# Tuning a nanobody against an anti-sigma factor antagonist

The starting design is a 112-residue nanobody that sits against a largely helical face of an anti-sigma factor antagonist from Mycobacteriaceae. Every structure and binding outcome here is a computed prediction, with no measured affinity behind it.

Target sequence: MDQRPPFPIVVGGRNNDCVISQEAIGRVVVVSVAGVLDMLTSPQLEAGIAEALQKGPSAVIIDLTDVNFLASAGMSALLAARDQVGPAIRFAVVADSPATSRPLTLVGLADVIGLHRTVSDARAAVEE

Starting nanobody, numbered sequentially along its chain: EVQLVESGGGLVQAGGSLRLSCVASGIDVSTHSLAWYRQPPGNERDWVATIVDDTISYADSVKGRFTVSRDNAKNTLYLQMNSLEPEDTATYYCWDFRSEIWGQGTLVTVSS

The predicted pose of the binder on its target:
Amino acid sequence: MDQRPPFPIVVGGRNNDCVISQEAIGRVVVVSVAGVLDMLTSPQLEAGIAEALQKGPSAVIIDLTDVNFLASAGMSALLAARDQVGPAIRFAVVADSPATSRPLTLVGLADVIGLHRTVSDARAAVEE
Amino acid sequence: EVQLVESGGGLVQAGGSLRLSCVASGIDVSTHSLAWYRQPPGNERDWVATIVDDTISYADSVKGRFTVSRDNAKNTLYLQMNSLEPEDTATYYCWDFRSEIWGQGTLVTVSS
């Protein structure tokens, strides 16, 4: 009881499918994640970011719009992604659902990761 | 093995100050993303503050009264709590996002 994580533990059917895709829009690379972001799928995100960085972008946006489950390990993966991108490249995250943006906000990560509701808003922020 | 140990809690009168410490082992405080949480008696854990690199975020209820800092040489995270109110009474925990480890907690009681 007293050693619980700071956010709810979701128990239920797990979908191991995780799809990472990316699209370059100008000098911004949008890396889209669909499905589940957890300990099992976070290496796919890491690999996708490494590929995006080889394109020499000015910014990387992680789009979680189609993520239906974000585990605590998924939040760690987002922080690791921010570190991987580094301070010279702009970083933002897109999330707008109870499964994603709410837990990120509740644990104080929204400002740190540059959380926005839409890709359009994230692009406006990182292109300034 | 990863361990976080909180200390510095105690009984303090309203308006007073306390500094909490979270001593880490098995991880490097300088490179990890860390947070303070608190659990008021009979309630759920509430987020207090998060530190990632040089960025610190605070819950609205503690902004301006609480300050987070690190001492990398001592591998320690601090929470300086000023202008304490009875509503700040809680067990305070530190949390590491990477290892997903909690400390054991330190009790703060603020009396009027």
């Amino acid at each position: 009881m007293d050693q619980r994580p700071p956010f709810p533990i979701v128990v239920g059917g797990r979908n191991n499918d995780c799809v990472i895709s990316q699209e370059a829009i100008g000098r911004v690379v949008v890396v889209s994640v669909a499905g589940v972001l957890d300990m099992l799928t976070s290496p796919q995100l890491e690999a996708g970011i490494a590929e995006a960085l080889q394109k020499g972008p000015s910014a990387v946006i992680i789009d979680l719009t189609d993520v239906n489950f974000l585990a605590s390990a998924g939040m760690s993966a987002l922080l690791a992604a921010r570190d991987q991108v580094g301070p010279a490249i702009r970083f933002a995250v897109v999330a707008d659902s109870p499964a994603t943006s709410r837990p990120l906000t509740l644990v104080g990560l929204a400002d740190v990761i540059g959380l926005h509701r839409t890709v359009s808003d994230a692009r406006a922020a990182v292109e300034e | 093995e990863v361990q976080l140990v909180e200390s510095g809690g105690g009984l303090v009168q309203a308006g007073g100050s306390l500094r909490l410490s979270c001593v880490a082992s098995g991880i490097d405080v300088s490179t990890h993303s860390l947070a303070w949480y608190r659990q008021p008696p009979g309630n759920e854990r509430d987020w207090v503050a998060t530190i990632v690199d040089d960025t610190i975020s605070y819950a609205d209820s503690v902004k301006g009264r609480f300050t987070v800092s690190r001492d990398n040489a001592k591998n320690t995270l601090y929470l300086q709590m000023n202008s304490l109110e009875p509503e700040d009474t809680a067990t305070y925990y530190c949390w590491d996002f990477r290892s997903e480890i909690w400390g054991q907690g330190t009790l703060v009681t603020v009396s009027s």

In CDR3, the binder's F97 rests on target L79, V107 and L109. In CDR2, T50 hydrogen-bonds to the backbone of target V107, V52 and T55 lean on target V112, and D53 pairs with target R82. Framework residues Y37 and W47 also meet target V107, while the binder's W95 and W102 touch the target's N-terminal stretch.

Each variant adds replacements to the incumbent, the best design so far, and is compared with it.

## CDR3 and CDR2 against the helices

Problem: Does F97V leave predicted binding unchanged?

Solution: No, predicted binding goes down. The binder's phenylalanine covers target L79, V107 and L109, and its backbone hydrogen-bonds to target S76. The variant has no reliable pose, but valine is probably too short to span this hydrophobic patch.

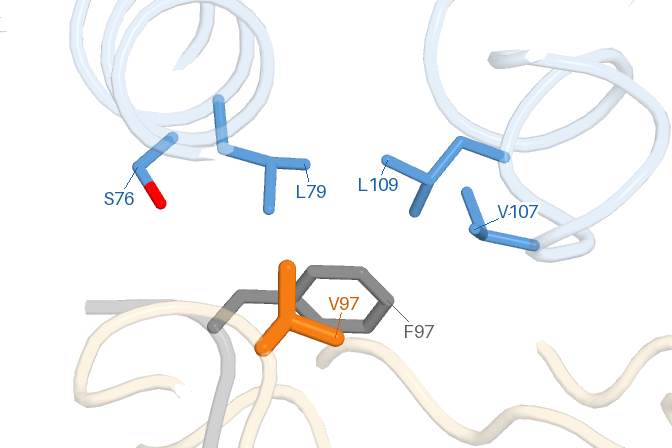
F97V near target S76, L79, V107 and L109, with the old side chain gray, the new one orange and target residues blue. Dashes in these pictures mark polar contacts in a single prediction; only those that persist from model to model count as bonds in the text.

Problem: Does S57N, in CDR2, make the modelled binder stickier?

Solution: No, it is predicted to be less sticky. Serine only grazes target G108, D111 and V112, yet with asparagine the binder cannot be placed with confidence. Such light contacts do little to explain the loss.

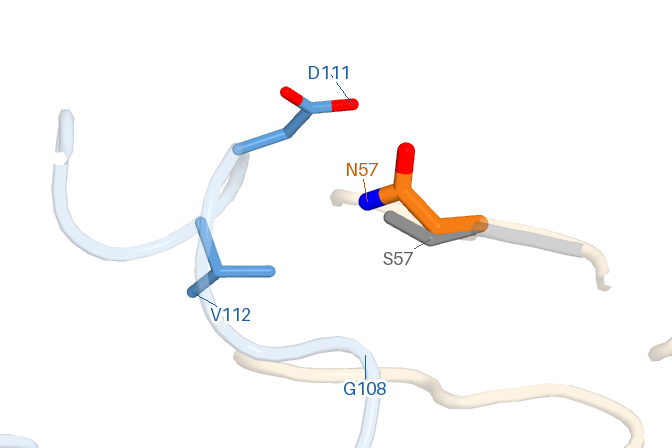
S57N laid onto the incumbent's pose, beside target G108, D111 and V112.

Problem: Following S57D, how does the variant compare with the incumbent?

Solution: It is predicted to bind worse, and its placement is uncertain. Aspartate would bring a negative charge near target D111, so repulsion may contribute, although neutral asparagine also loses here.

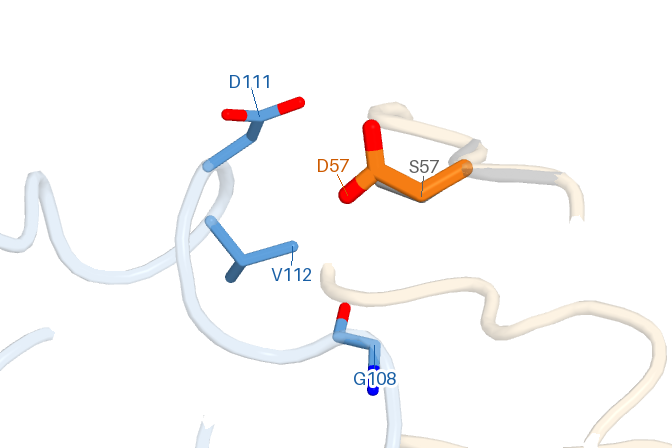
S57D superimposed on the incumbent's pose, near target G108, D111 and V112.

Problem: Would V52A and E100D together disrupt modelled binding?

Solution: Yes, binding is predicted to suffer. The binder's V52 lies against target V112, and its E100, in CDR3, hydrogen-bonds to the backbone of target A73. Both replacements shorten a side chain and no dependable pose emerges, so the loss cannot be assigned to either.

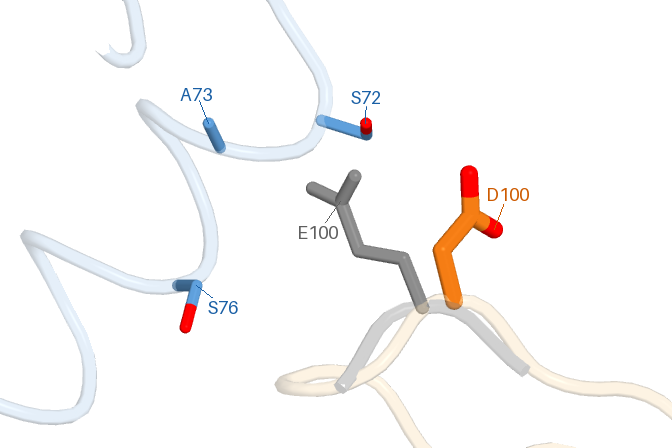
E100D with target S72, A73 and S76.

## CDR1 and the surrounding contacts

Problem: Is S33W, in CDR1, worth making?

Solution: Probably, yes: a gain in binding is predicted. Serine scarcely reaches target L79, whereas tryptophan lies across target S76, L79 and A80. The binder's F97 gives up its own contact with that leucine, but the broad ring plausibly buries more of the helix overall. This variant becomes the incumbent.

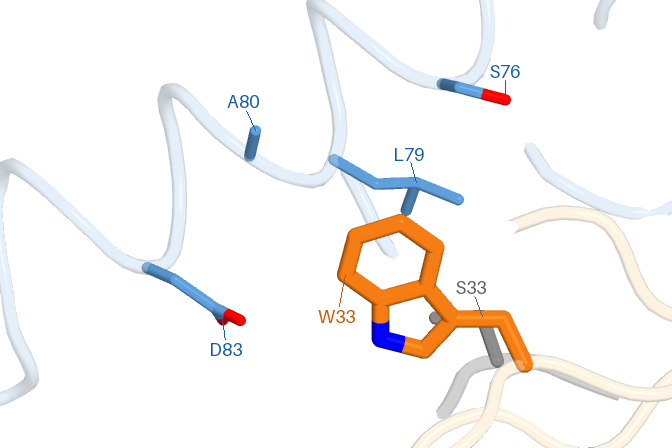
S33W beside target S76, L79, A80 and D83.

Problem: Does S57Q leave predicted binding unchanged?

Solution: No, it falls. Glutamine presses on target D111, which serine only brushes, and other contacts rearrange. The binder's W33 trades target S76 for D83, its F97 trades target V107 for L79, and its E100 loses a hydrogen bond to target S72. The added contact may come at the expense of fit elsewhere.

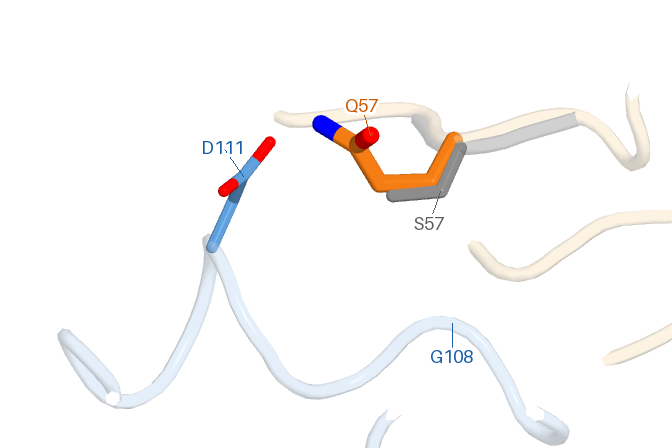
S57Q next to target G108 and D111.

Problem: Does W95I, at the base of CDR3, make the modelled binder stickier?

Solution: No, it is predicted to be far less sticky. In the incumbent, tryptophan touches target P5, and with isoleucine no trustworthy pose is found. That contact seems too modest to explain the drop, so an aromatic ring here may also support the binder's own loop.

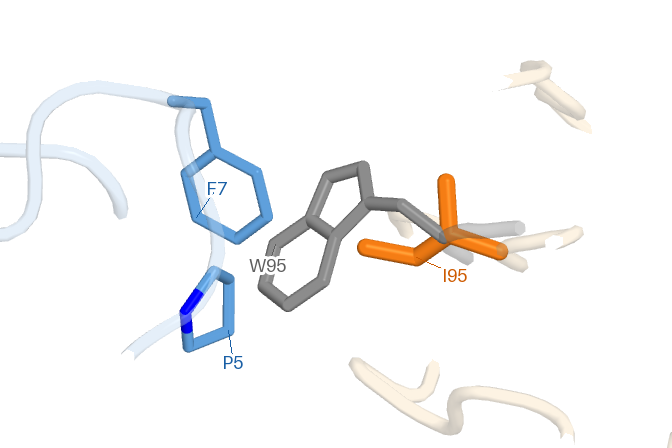
W95I with target P5 and F7.

Problem: Following S57L, how does the variant compare with the incumbent?

Solution: It is predicted to bind far worse, with no settled pose. Serine sits at the edge of target G108 and D111. Leucine would bring branched, nonpolar bulk beside that charged carboxylate, and the spot seems to prefer something small and polar.

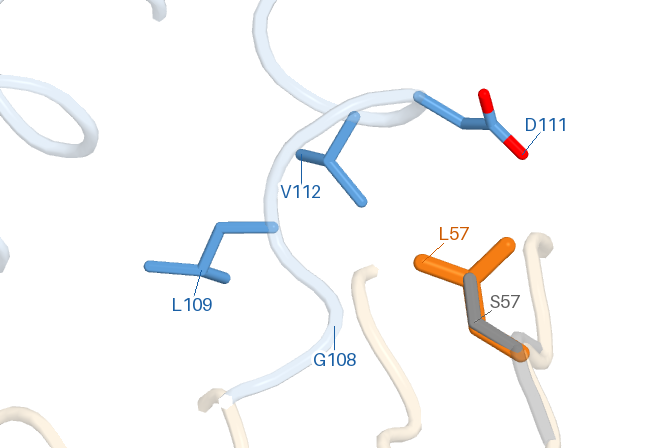
S57L laid onto the incumbent's pose, near target G108, L109, D111 and V112.

Problem: Would F97Y disrupt modelled binding?

Solution: Yes, binding is predicted to weaken. Tyrosine keeps the backbone bond to target S76 and the contact with L109, but exchanges target V107 for L79. The binder's Y37 and W95 also let go of target P6 and P5. The extra hydroxyl may be awkward to accommodate on a hydrophobic patch.

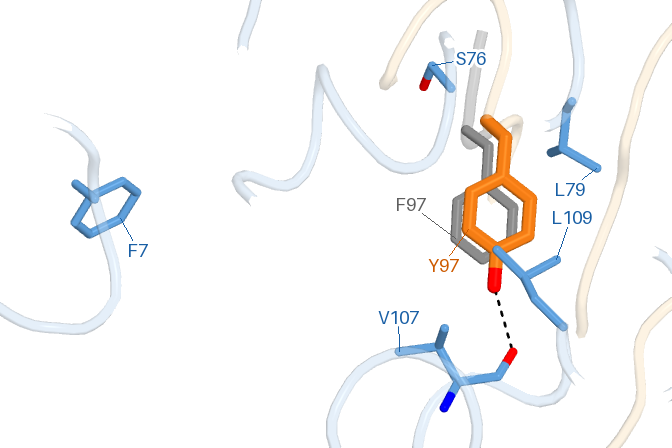
F97Y among target S76, L79, V107 and L109.

## Polar contacts and neighbouring packing

Problem: Is D53Y, in CDR2, worth making?

Solution: Probably not, as binding is predicted to fall sharply. Aspartate forms a salt bridge with target R82 while lying near the like-charged target D83. Tyrosine removes both the attraction and the repulsion, and the pose becomes uncertain. The bridge may outweigh the repulsion, or the ring may simply not fit.

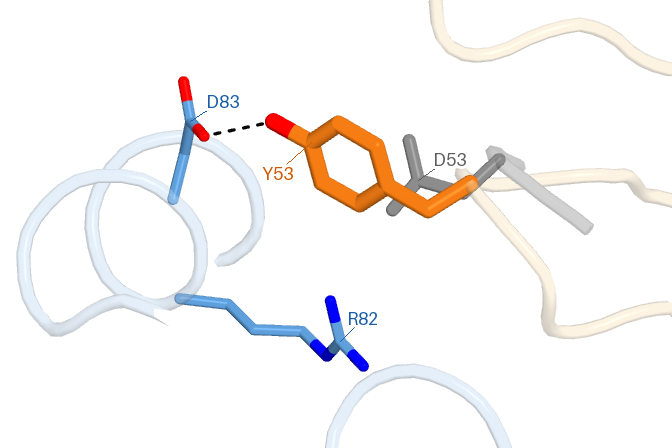
D53Y with target R82 and D83.

Problem: Does E100D, on its own, leave predicted binding unchanged?

Solution: No, it drops steeply. In the incumbent, glutamate hydrogen-bonds to target S72 and the backbone of target A73. Aspartate yields no reliable pose. Being one carbon shorter, it may hold its charge where those partners cannot satisfy it.

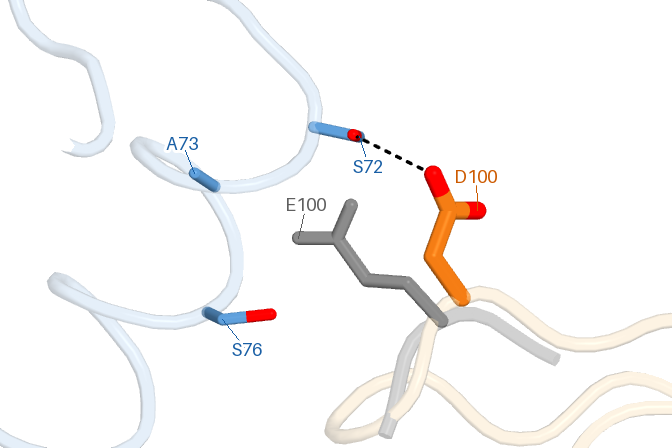
E100D beside target S72, A73 and S76.

Problem: Do T50L and V52Y together make the modelled binder stickier?

Solution: No, it is predicted to be much less sticky. Threonine bonds to the backbone of target V107, and valine nestles against target L79 and V112. Enlarging both CDR2 residues could crowd the interface, but the variant has no credible pose, and their effects cannot be separated.

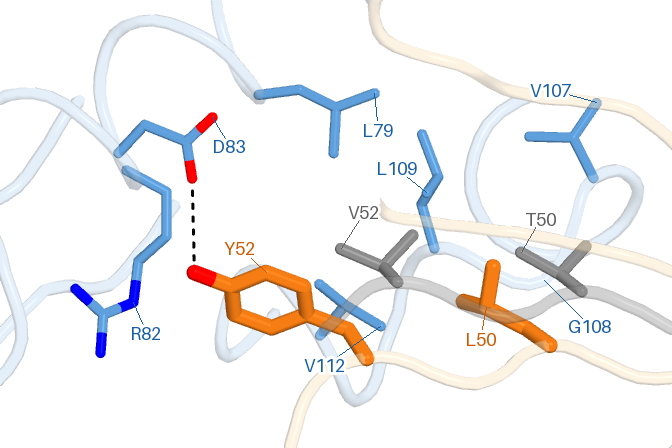
T50L and V52Y near target L79, V107, G108 and V112.

Problem: Following F97Y and E100V, how does the variant compare with the incumbent?

Solution: It is predicted to bind comparably, so the incumbent stays. The pose shifts, with tyrosine lying on target M75, S76, L79 and L109. Valine gives up glutamate's hydrogen bonds and hardly meets the target, while the binder's R98 gains a salt bridge with target D83. Since F97Y alone loses ground, E100V appears to compensate here, and glutamate's bonds are evidently dispensable in some settings.

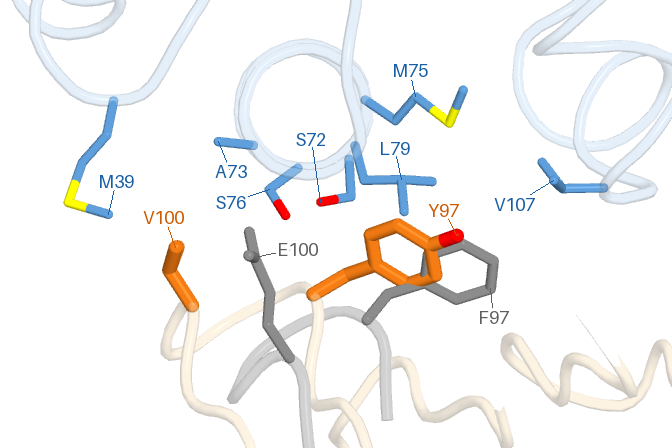
F97Y and E100V with target S72, A73, M75, S76, L79 and V107.

## The hydrophobic patch and its rim

Problem: Would W33Y and F97D together disrupt modelled binding?

Solution: Yes, weaker binding is predicted, in a different pose. The binder's residue 33 leaves target S76, L79 and A80 for P103. Its residue 97 leaves target V107 and L109 for A71 and S72, hydrogen-bonding to that serine. A charge plausibly suits the hydrophobic patch poorly, though either replacement could drive the move.

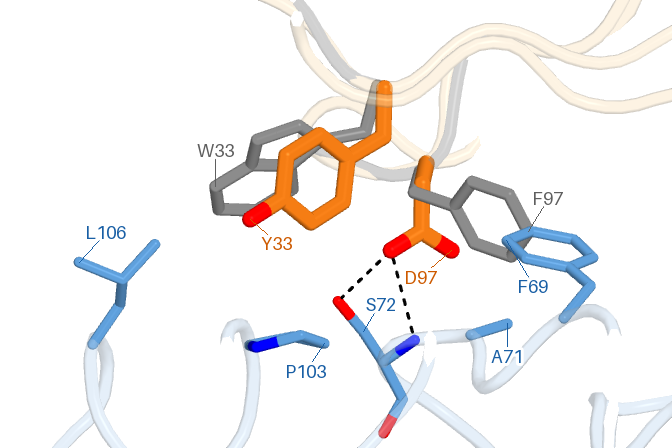
W33Y and F97D near target A71, S72 and P103, with the old binder laid onto the new pose.

Problem: Is F97Q worth making?

Solution: Probably not; a large fall in binding is predicted. Phenylalanine rests on target V107 and L109, and with glutamine the binder finds no convincing position. A flexible, polar amide is likely a poor substitute for a flat ring among these nonpolar side chains.

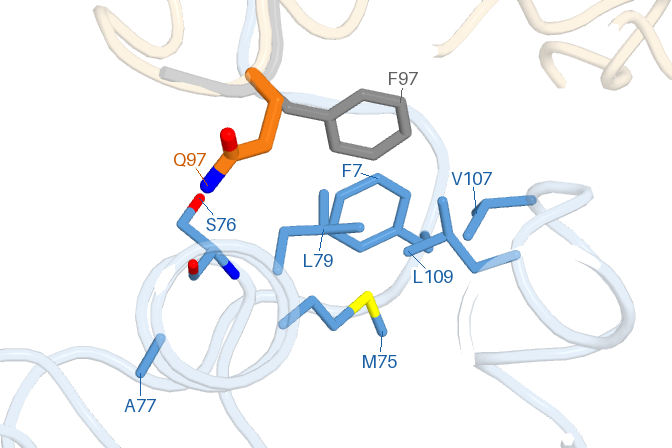
F97Q superimposed on the incumbent's pose, near target S76, L79, V107 and L109.

Problem: Does T50V leave predicted binding unchanged?

Solution: No, predicted binding goes up. Valine resembles threonine in shape but lacks the hydroxyl, so it loses the bond to the backbone of target V107 and settles against target G108. The binder's W47 also loses its bond to that backbone, while its Y37 gains one and its T55 bonds to target R82. Compact nonpolar packing seems to suit this spot when a neighbour can satisfy the backbone. This variant is the new incumbent.

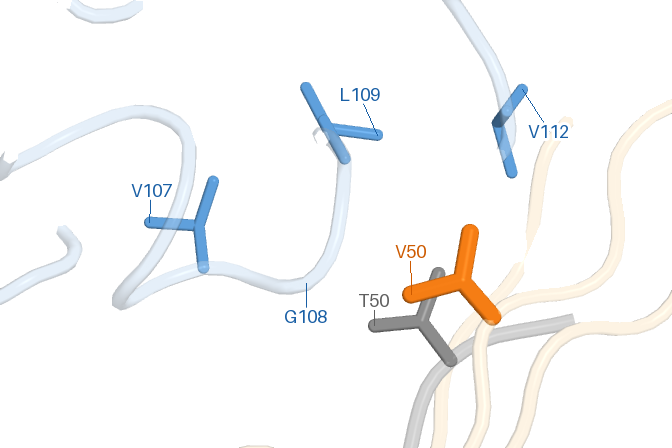
T50V beside target V107, G108, L109 and V112.

Problem: Do W95F and F97W together make the modelled binder stickier?

Solution: Yes, it is predicted to be much stickier. At binder position 97, tryptophan keeps the backbone bond to target S76 and extends the packing from target L79 and L109 to M75 and V107 as well. At position 95, the old contact with target F7 disappears, and phenylalanine makes no lasting one.

Elsewhere, the binder's W33 reaches target D83, its R98 forms a salt bridge with that aspartate, and its S57 hydrogen-bonds to target D111. Fuller coverage of the patch is a plausible cause, but neither replacement is tested alone. Both are carried forward.

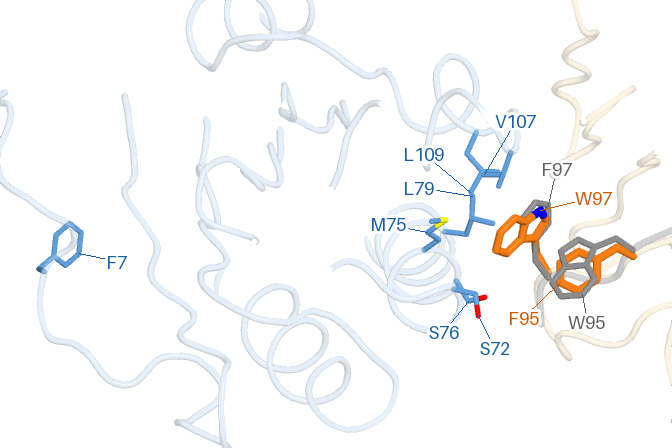
W95F and F97W with target F7, M75, S76, L79, V107 and L109.

Problem: Following W33V, how does the variant compare with the incumbent?

Solution: It is predicted to bind far worse. Tryptophan spans target L79, A80 and D83, whereas valine reaches only L79. The binder's R98 salt bridge and S57 hydrogen bond vanish too, which suggests that the large ring helps seat the whole interface.

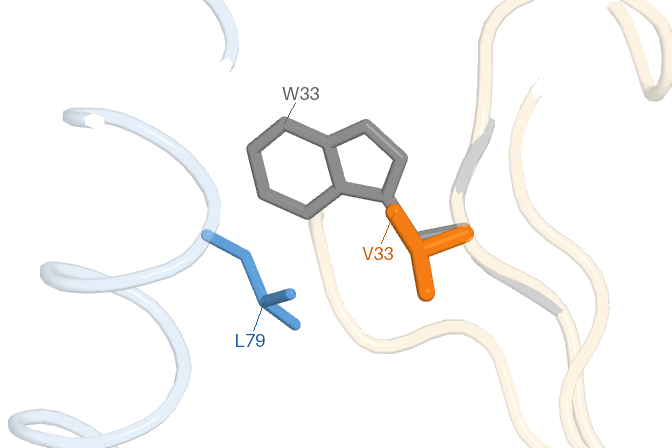
W33V at target L79, with the old binder laid onto the new pose.

Problem: Would S57D disrupt modelled binding in the current incumbent?

Solution: Yes, a severe loss is predicted, and no firm pose remains. Serine now hydrogen-bonds to target D111. Aspartate would probably replace that bond with two negative charges facing each other.

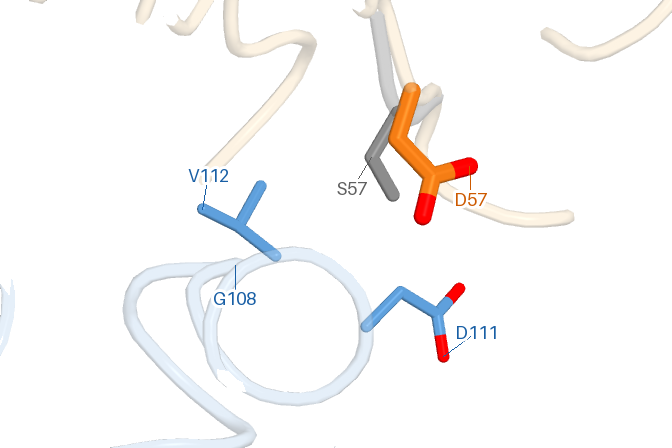
S57D laid onto the incumbent's pose, beside target G108, D111 and V112.

## What this target wants from a binder

The best design carries S33W, T50V, W95F and F97W. It is predicted to bind far better than the starting nanobody, with a confidently modelled interface.

Final sequence: EVQLVESGGGLVQAGGSLRLSCVASGIDVSTHWLAWYRQPPGNERDWVAVIVDDTISYADSVKGRFTVSRDNAKNTLYLQMNSLEPEDTATYYCFDWRSEIWGQGTLVTVSS

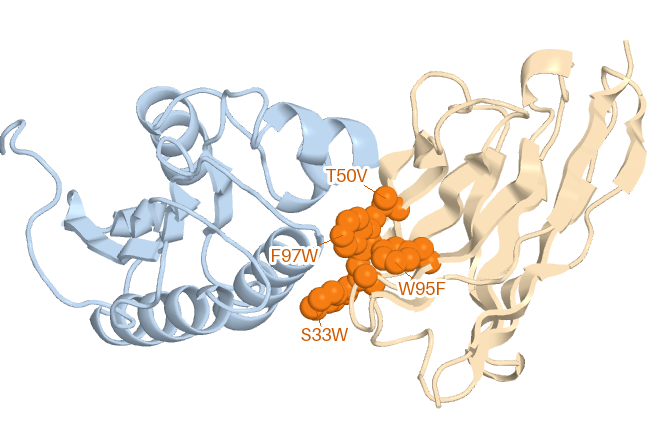
The whole final complex, with the target pale blue, the binder pale orange and the side chains that differ from the start as orange spheres.

The predictions favor broad aromatic side chains on the target's helices. Tryptophan at binder position 97 covers target M75, L79, V107 and L109, and tryptophan at 33 covers target L79, A80 and D83. Position 95 seems to want an aromatic ring, even without a steady target contact. Around target V107, G108 and V112, the favored arrangement is compact valines at binder positions 50 and 52, flanked by the framework's Y37 and W47.

At the rim, the predictions favor matched polar partners: binder D53 with target R82, binder R98 with target D83, and a small serine at binder position 57 for target D111. The binder's E100 ends up bonding to target A73 and S76, though valine is tolerated there alongside Y97.

They disfavor small or strongly polar side chains at binder position 97, small ones at 33, isoleucine at 95, tyrosine at 53, aspartate at 100, and enlarging 50 and 52 together. At position 57, every larger side chain tried fares worse than serine, whether acidic, polar or hydrophobic.